The target is a DUF952 domain-containing protein from Cyanophyceae.

Target sequence: MALIFHIAERSQWQAAEADGVYQHPSLQTEGFIHCSTAEQVVWVANSFFRGQQGLVLLGIDSEQLGETLRYDEVEGVGAFPHVYGPIACDAVVQVLQFEPDADGTFALPSEVLSFEF

Starting minibinder sequence: QNRTYKEILKLAKELMARAEELKDPEAREELKKFFEEHKRQRDALIEDYRAKGGEGSSLSMDELMKYVKLYETMEDFLNQ

Here is the predicted structure of the unmutated complex.
Amino acid sequence: MALIFHIAERSQWQAAEADGVYQHPSLQTEGFIHCSTAEQVVWVANSFFRGQQGLVLLGIDSEQLGETLRYDEVEGVGAFPHVYGPIACDAVVQVLQFEPDADGTFALPSEVLSFEF
Amino acid sequence: QNRTYKEILKLAKELMARAEELKDPEAREELKKFFEEHKRQRDALIEDYRAKGGEGSSLSMDELMKYVKLYETMEDFLNQ
């Protein structure tokens, strides 16, 4: 099982659980949902979410996404997993609390760092 | 009022090249002032994206990632 990750507001995830699918406004404005590899999560968090409370880290089974998953190059930054459609809640296999440290920075949750890596 | 990503990239590359290749201390100081003048733009763009949840913001997250990385590059250069 190869996981990819998405940083979400807890309230948005809770609404998605009721609907059975997770959608993000980026589907309409950009055409896809931004995700990260395990190695990319902390850079994204500290670049865009520094100090932000009320987040969860969604661990997504990339094998359940099929052809909606593409790894697209972001010029000068790297290749990121993009999901070109809503994500079925059944594909989300981890929902982790994702809170910043006292200085506002994030670290990768230990559940992602399990010794099976 | 705000420079585009391409304009910032071009100016930053020119200043970094002058500072390193020509060993020009004036170019390094210009880059520092340029970085300080424009990092507020980076922060404002990120705040705009966050406030709108990506909906209706002026830039996509991928576009913002390019800004963030560019400013990291300038900052790293200045910290050498």

Every structure and every judgment of binding below comes from computation rather than experiment.

## Design 1: E55G

The first change removes the side chain of binder loop residue E55, which rests against target P25. It is predicted to improve affinity and is carried forward. G55 only grazes target P25 and T29, while binder M65 gains contact with target V74. Glycine may let the loop settle more favorably.

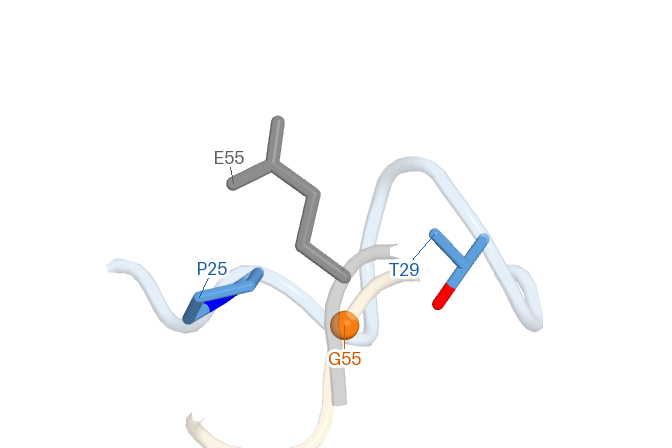
E55G beside target P25 and T29, with the old side chain gray, the new residue orange and target residues blue. These views use one predicted model apiece and draw its polar contacts as dashes; the text counts only contacts that most of the models share.

## Design 2: R50Q and M65D

Binder R50, in helix 2, touches target F49 and hydrogen-bonds to target Q52 and the backbone of target R50. Binder M65, in helix 3, lies among target W43, F48, V74, V77 and F80. R50Q with M65D gives a far worse predicted binder than the best design so far. The complex cannot be modelled with confidence, so the new contacts are unknown. Burying a charge among nonpolar residues is a plausible cause, though R50Q may contribute.

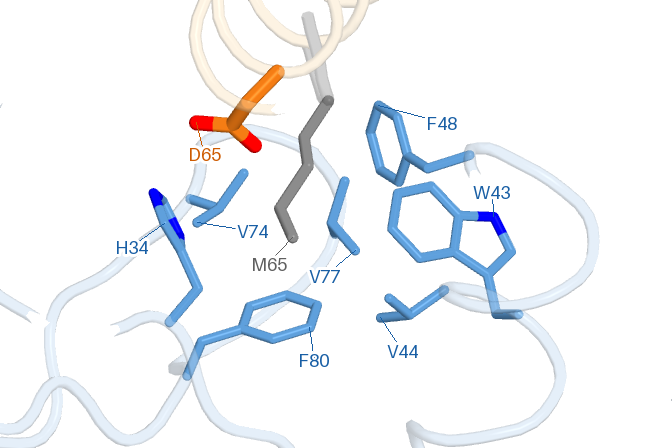
M65D with target W43, F48, V77, F80 and their neighbors.

## Design 3: M65A and E72S

Two helix 3 side chains shrink: M65, in the target's hydrophobic patch, and E72, which lies against target W43 and hydrogen-bonds to it. The pair is predicted to make the binder less sticky. A65 reaches only target W43 and V77, S72 makes no lasting contact, and binder R50 loses its bond to target Q52. Poorer coverage of the patch probably explains the decline.

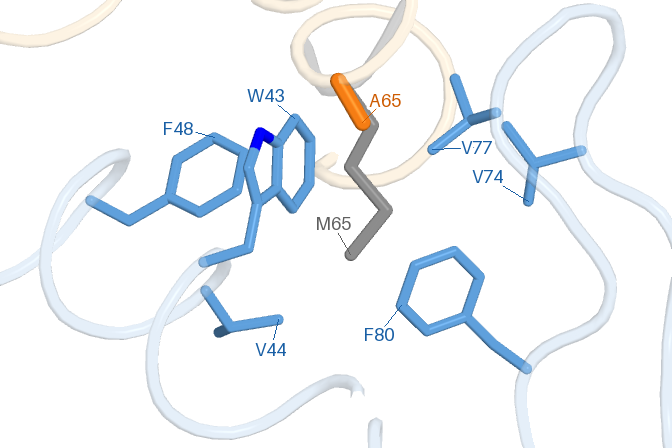
M65A with target W43, V44, F48, V74, V77 and F80.

## Design 4: S60K and D62E

Binder loop residue S60 touches target E30, while D62 in helix 3 contacts target V74 and hydrogen-bonds to target H34. With S60K and D62E, predicted binding holds about steady, and neither is kept. K60 meets E30 without forming a salt bridge, and E62 retains V74 but loses the H34 bond. The salt bridge from binder K66 to target E75 also disappears, so these polar links seem dispensable or compensated.

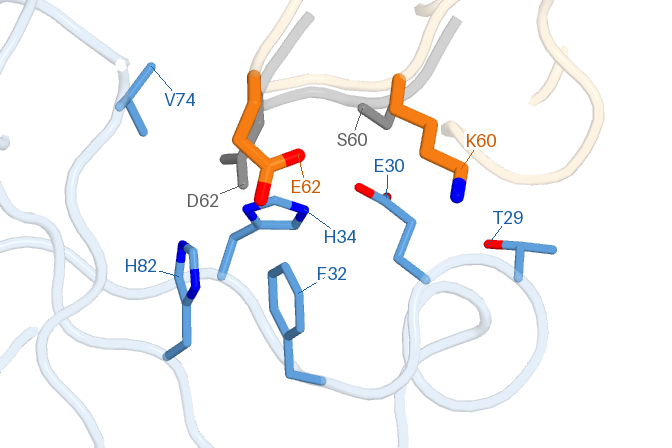
S60K and D62E near target E30, H34, V74 and H82.

## Design 5: I46F and V68A

Binder I46, in helix 2, leans on target F48, and V68, in helix 3, on target W43 and S47. In the I46F and V68A variant, the modelled interaction weakens. F46 adds contact with S47, while A68 keeps only W43. Binder R50 loses its hydrogen bonds to the target, and binder E72 its close packing against W43. Added bulk at one site and lost bulk at the other may shift how the helices sit.

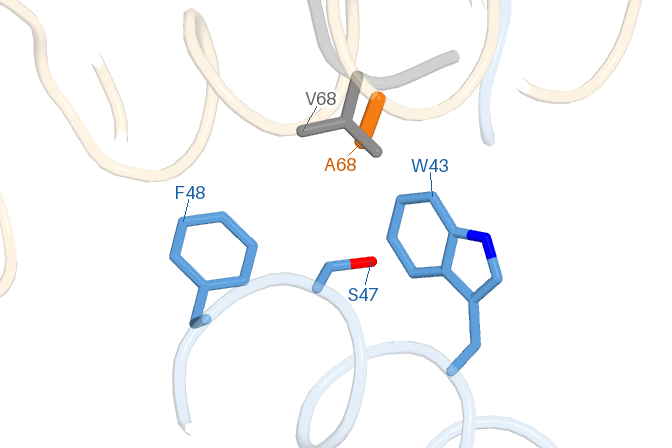
V68A with target W43, S47 and F48.

## Design 6: V68F

Binder V68, beside target W43 and S47, now becomes phenylalanine on its own. This lowers predicted affinity. F68 keeps both neighbors and reaches target F48, as does binder Y49, but binder E72 no longer nestles against W43. The ring may be too large for the site, gaining contact at the expense of fit.

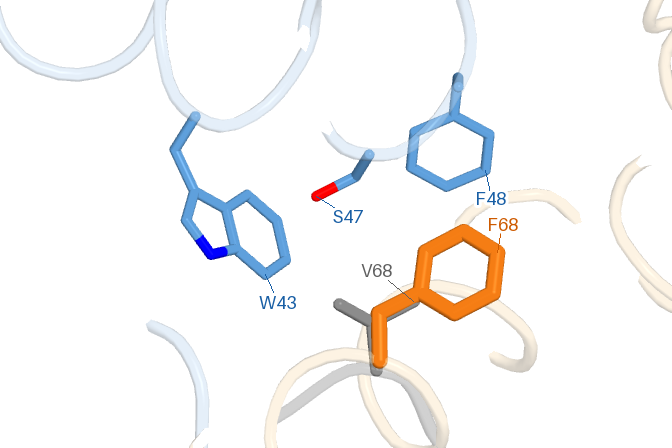
V68F with target W43, S47 and F48.

## Design 7: K6R

Binder K6, in helix 1, has no persistent contact with the target. K6R brings essentially no change in computed binding and is not retained. The arginine does form a salt bridge with target E75, but such a pair may gain little if it remains exposed to water.

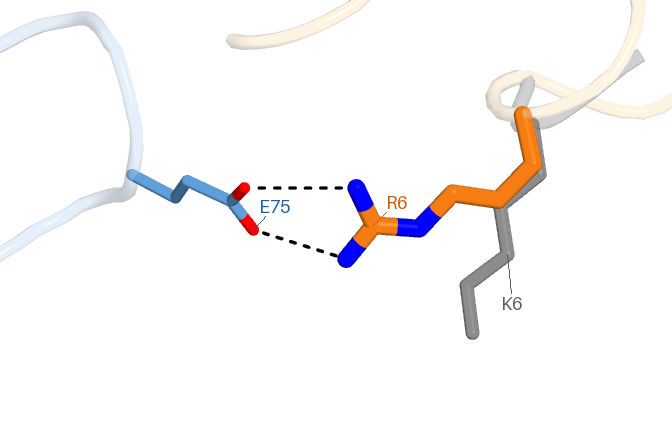
K6R with target E75.

## Design 8: L64F and K69E

In binder helix 3, L64 touches target F48 and K69 touches target V77. Enlarging the first and reversing the charge of the second renders the binder far less sticky in the prediction. F64 and E69 keep the same partners, so the contacts do not explain the loss. Crowding at F48 or repulsion from target E75 is possible, but the two changes cannot be separated.

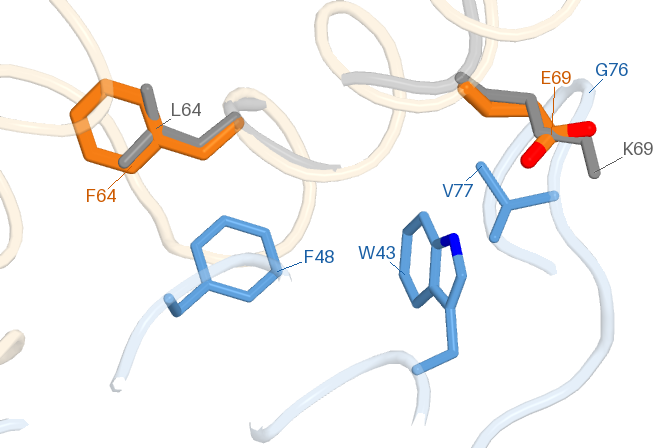
L64F and K69E with target W43, F48, G76 and V77.

## Design 9: M65W and K69Q

Tryptophan replaces binder M65 in the hydrophobic patch, and glutamine replaces K69 beside target V77. With these changes, predicted binding weakens sharply. W65 adds target V44 and S47 to its neighbors, Q69 hydrogen-bonds to the backbone of target G76, and the backbone of binder G55 bonds to target T29. However, binder V68 and E72 lose their packing against target W43, and binder K66 loses its salt bridge. The large indole may wedge helix 3 out of position.

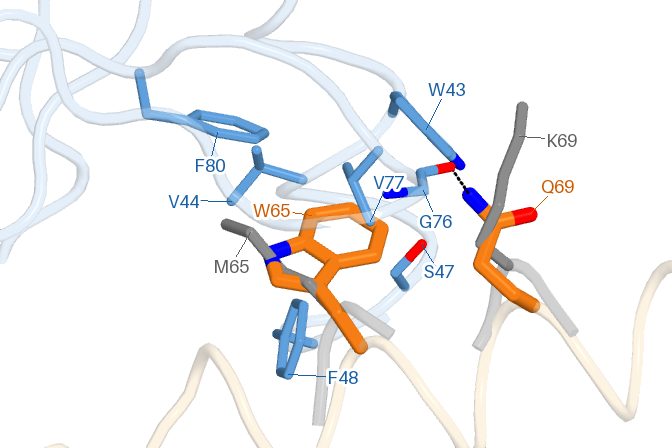
M65W and K69Q near target W43, F48, G76, V77 and F80.

## Design 10: G55I and L64Y

Binder G55 brushes target P25 and T29, and binder L64 sits against target F48. In the G55I and L64Y variant, the interaction is predicted to weaken. I55 rests on P25, Y64 stays on F48, and binder M65 loses the contact with target V74 that arrived with E55G. This fits a preference for glycine at 55, although an aromatic ring at 64 could also be responsible.

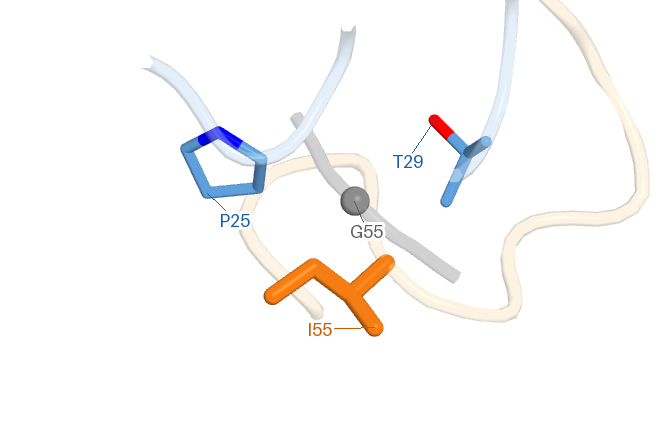
G55I with target P25 and T29.

## Design 11: S60T and L64P

Binder S60, next to target E30, becomes threonine, and L64, next to target F48, becomes proline. Predicted affinity falls steeply. Both contacts persist, and binder Y49 also reaches F48, so lost contacts are not the explanation. Proline is the likelier cause, since it lacks a backbone amide hydrogen and could distort helix 3.

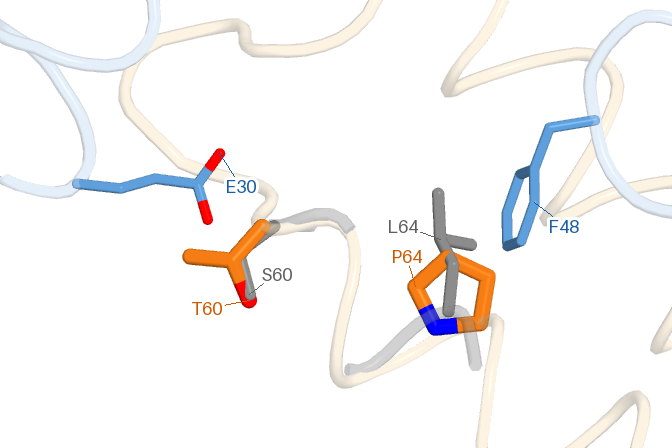
S60T and L64P with target E30 and F48.

## Design 12: I46V and E72L

I46V shortens a binder side chain touching target F48, while E72L removes the carboxylate that hydrogen-bonds to target W43. The result is a far worse predicted binder. V46 and L72 still touch those residues, and binder V68 gains F48, but leucine cannot accept a hydrogen bond from the indole. Design 3 also loses this bond and declines, which suggests that it matters, though neither design isolates it.

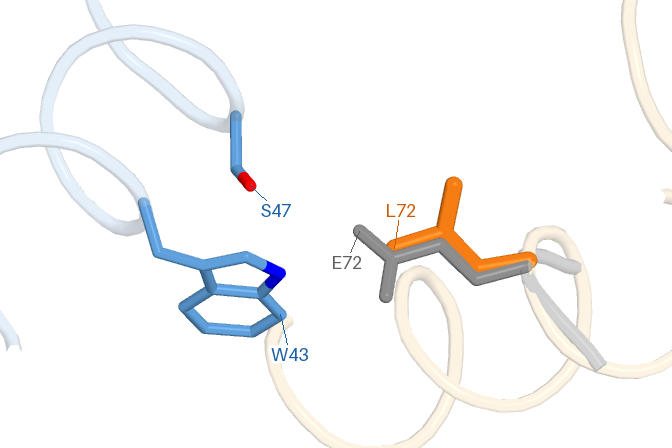
E72L with target W43 and S47.

## Design 13: S60V

Binder S60, the loop residue against target E30, changes alone to valine. The modelled binder is about as sticky as before, and serine stays. V60 still touches E30, so the hydroxyl appears unnecessary. Because valine resembles threonine in shape, this also points toward L64P as the main liability in design 11.

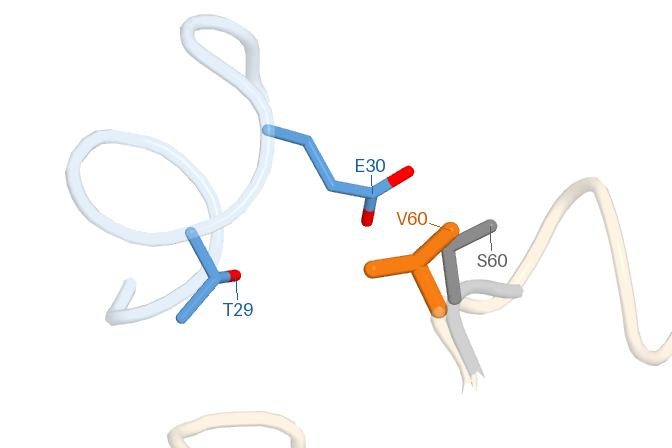
S60V with target T29 and E30.

## Design 14: G56H and M65I

Binder loop residue G56 lightly touches target T29, and binder M65 occupies the hydrophobic patch. With G56H and M65I, computed binding stays roughly level, and neither is adopted. H56 rests against T29, and I65 keeps all of methionine's partners. Binder D62 gains a hydrogen bond to target H82 and binder V68 reaches target F48, while binder K66 loses its salt bridge. A medium-sized nonpolar side chain seems sufficient at 65.

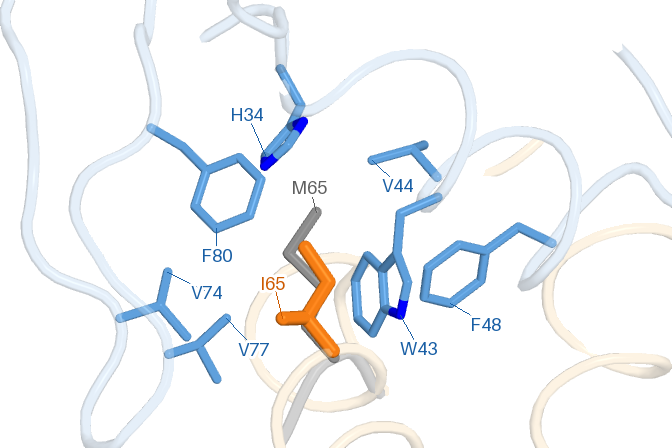
M65I among target W43, F48, V74, V77, F80 and their neighbors.

## Design 15: F35K and G53K

Lysines replace binder F35, a helix 2 residue with no stable target contact, and G53, a loop residue that skims target H24 and P25. In this variant the predicted interaction strengthens, and it becomes the best design so far. K53 forms a salt bridge with target E9, while K35 remains unengaged. Binder Y49, M61 and D62 gain contacts with target F48, V44 and H82, respectively, and binder K66 loses its salt bridge. The new charge pair is the most direct explanation, but an indirect effect of F35K cannot be excluded.

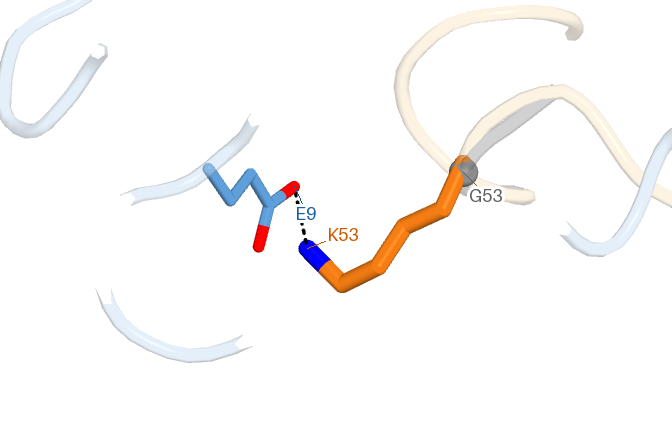
G53K with target E9.

## Design 16: I46L and S58K

On this new background, binder I46, against target F48, becomes leucine, and loop residue S58, which has no regular partner, becomes lysine. Predicted affinity is left about where it was, and neither change is kept. L46 still touches F48, K58 finds no partner, and binder R50 loses contact with target F49. Position 46 appears to accept an aliphatic residue of the same size.

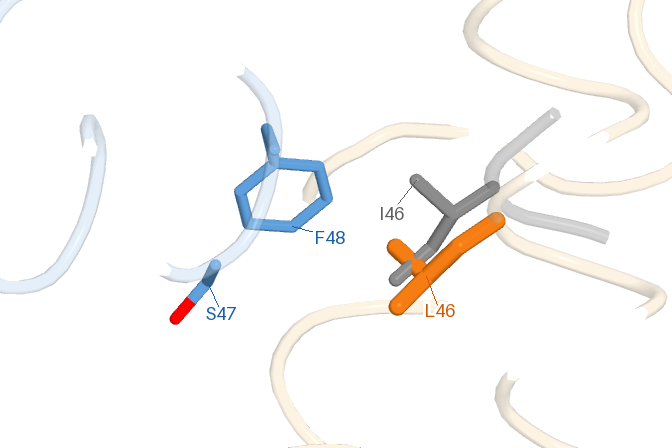
I46L with target S47 and F48.

## What the predictions favor

The best design overall is design 15, which carries F35K, G53K and E55G and is predicted to bind better than the start, with a confidently modelled interface.

Final sequence: QNRTYKEILKLAKELMARAEELKDPEAREELKKFKEEHKRQRDALIEDYRAKKGGGSSLSMDELMKYVKLYETMEDFLNQ

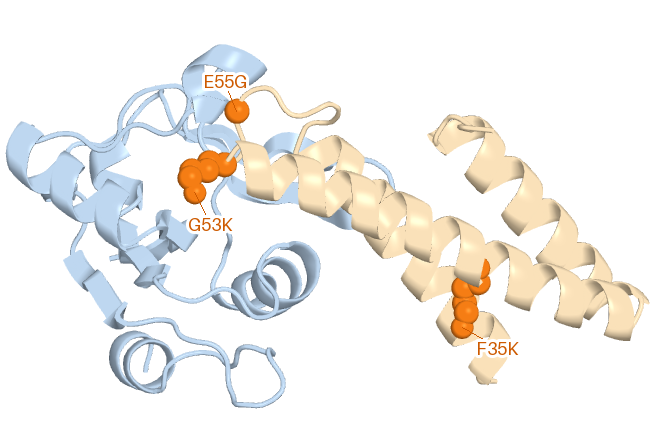
The final complex, with the target pale blue, the binder pale orange and side chains that differ from the start as orange spheres.

The predictions favor a binder that covers the target's hydrophobic surface around W43 and F48 with moderately sized nonpolar side chains. Binder M61, L64, M65 and V68 in helix 3 carry this interface, supported by I46, Y49 and R50 in helix 2. Isoleucine appears acceptable at 65, as does leucine at 46.

Around this core, they favor a hydrogen-bond acceptor such as glutamate at binder position 72 for target W43, glycine at 55 and, probably, lysine at 53 facing target E9. Binder position 60 is tolerant, and salt bridges to target E75 seem to add little.

They disfavor phenylalanine at binder position 68. Less certainly, because the changes come in pairs, they also argue against aspartate, alanine or tryptophan at 65, an aromatic residue or proline at 64, and replacing K69 or E72. Additional contacts do not by themselves improve predicted binding, particularly when they disturb the packing around target W43.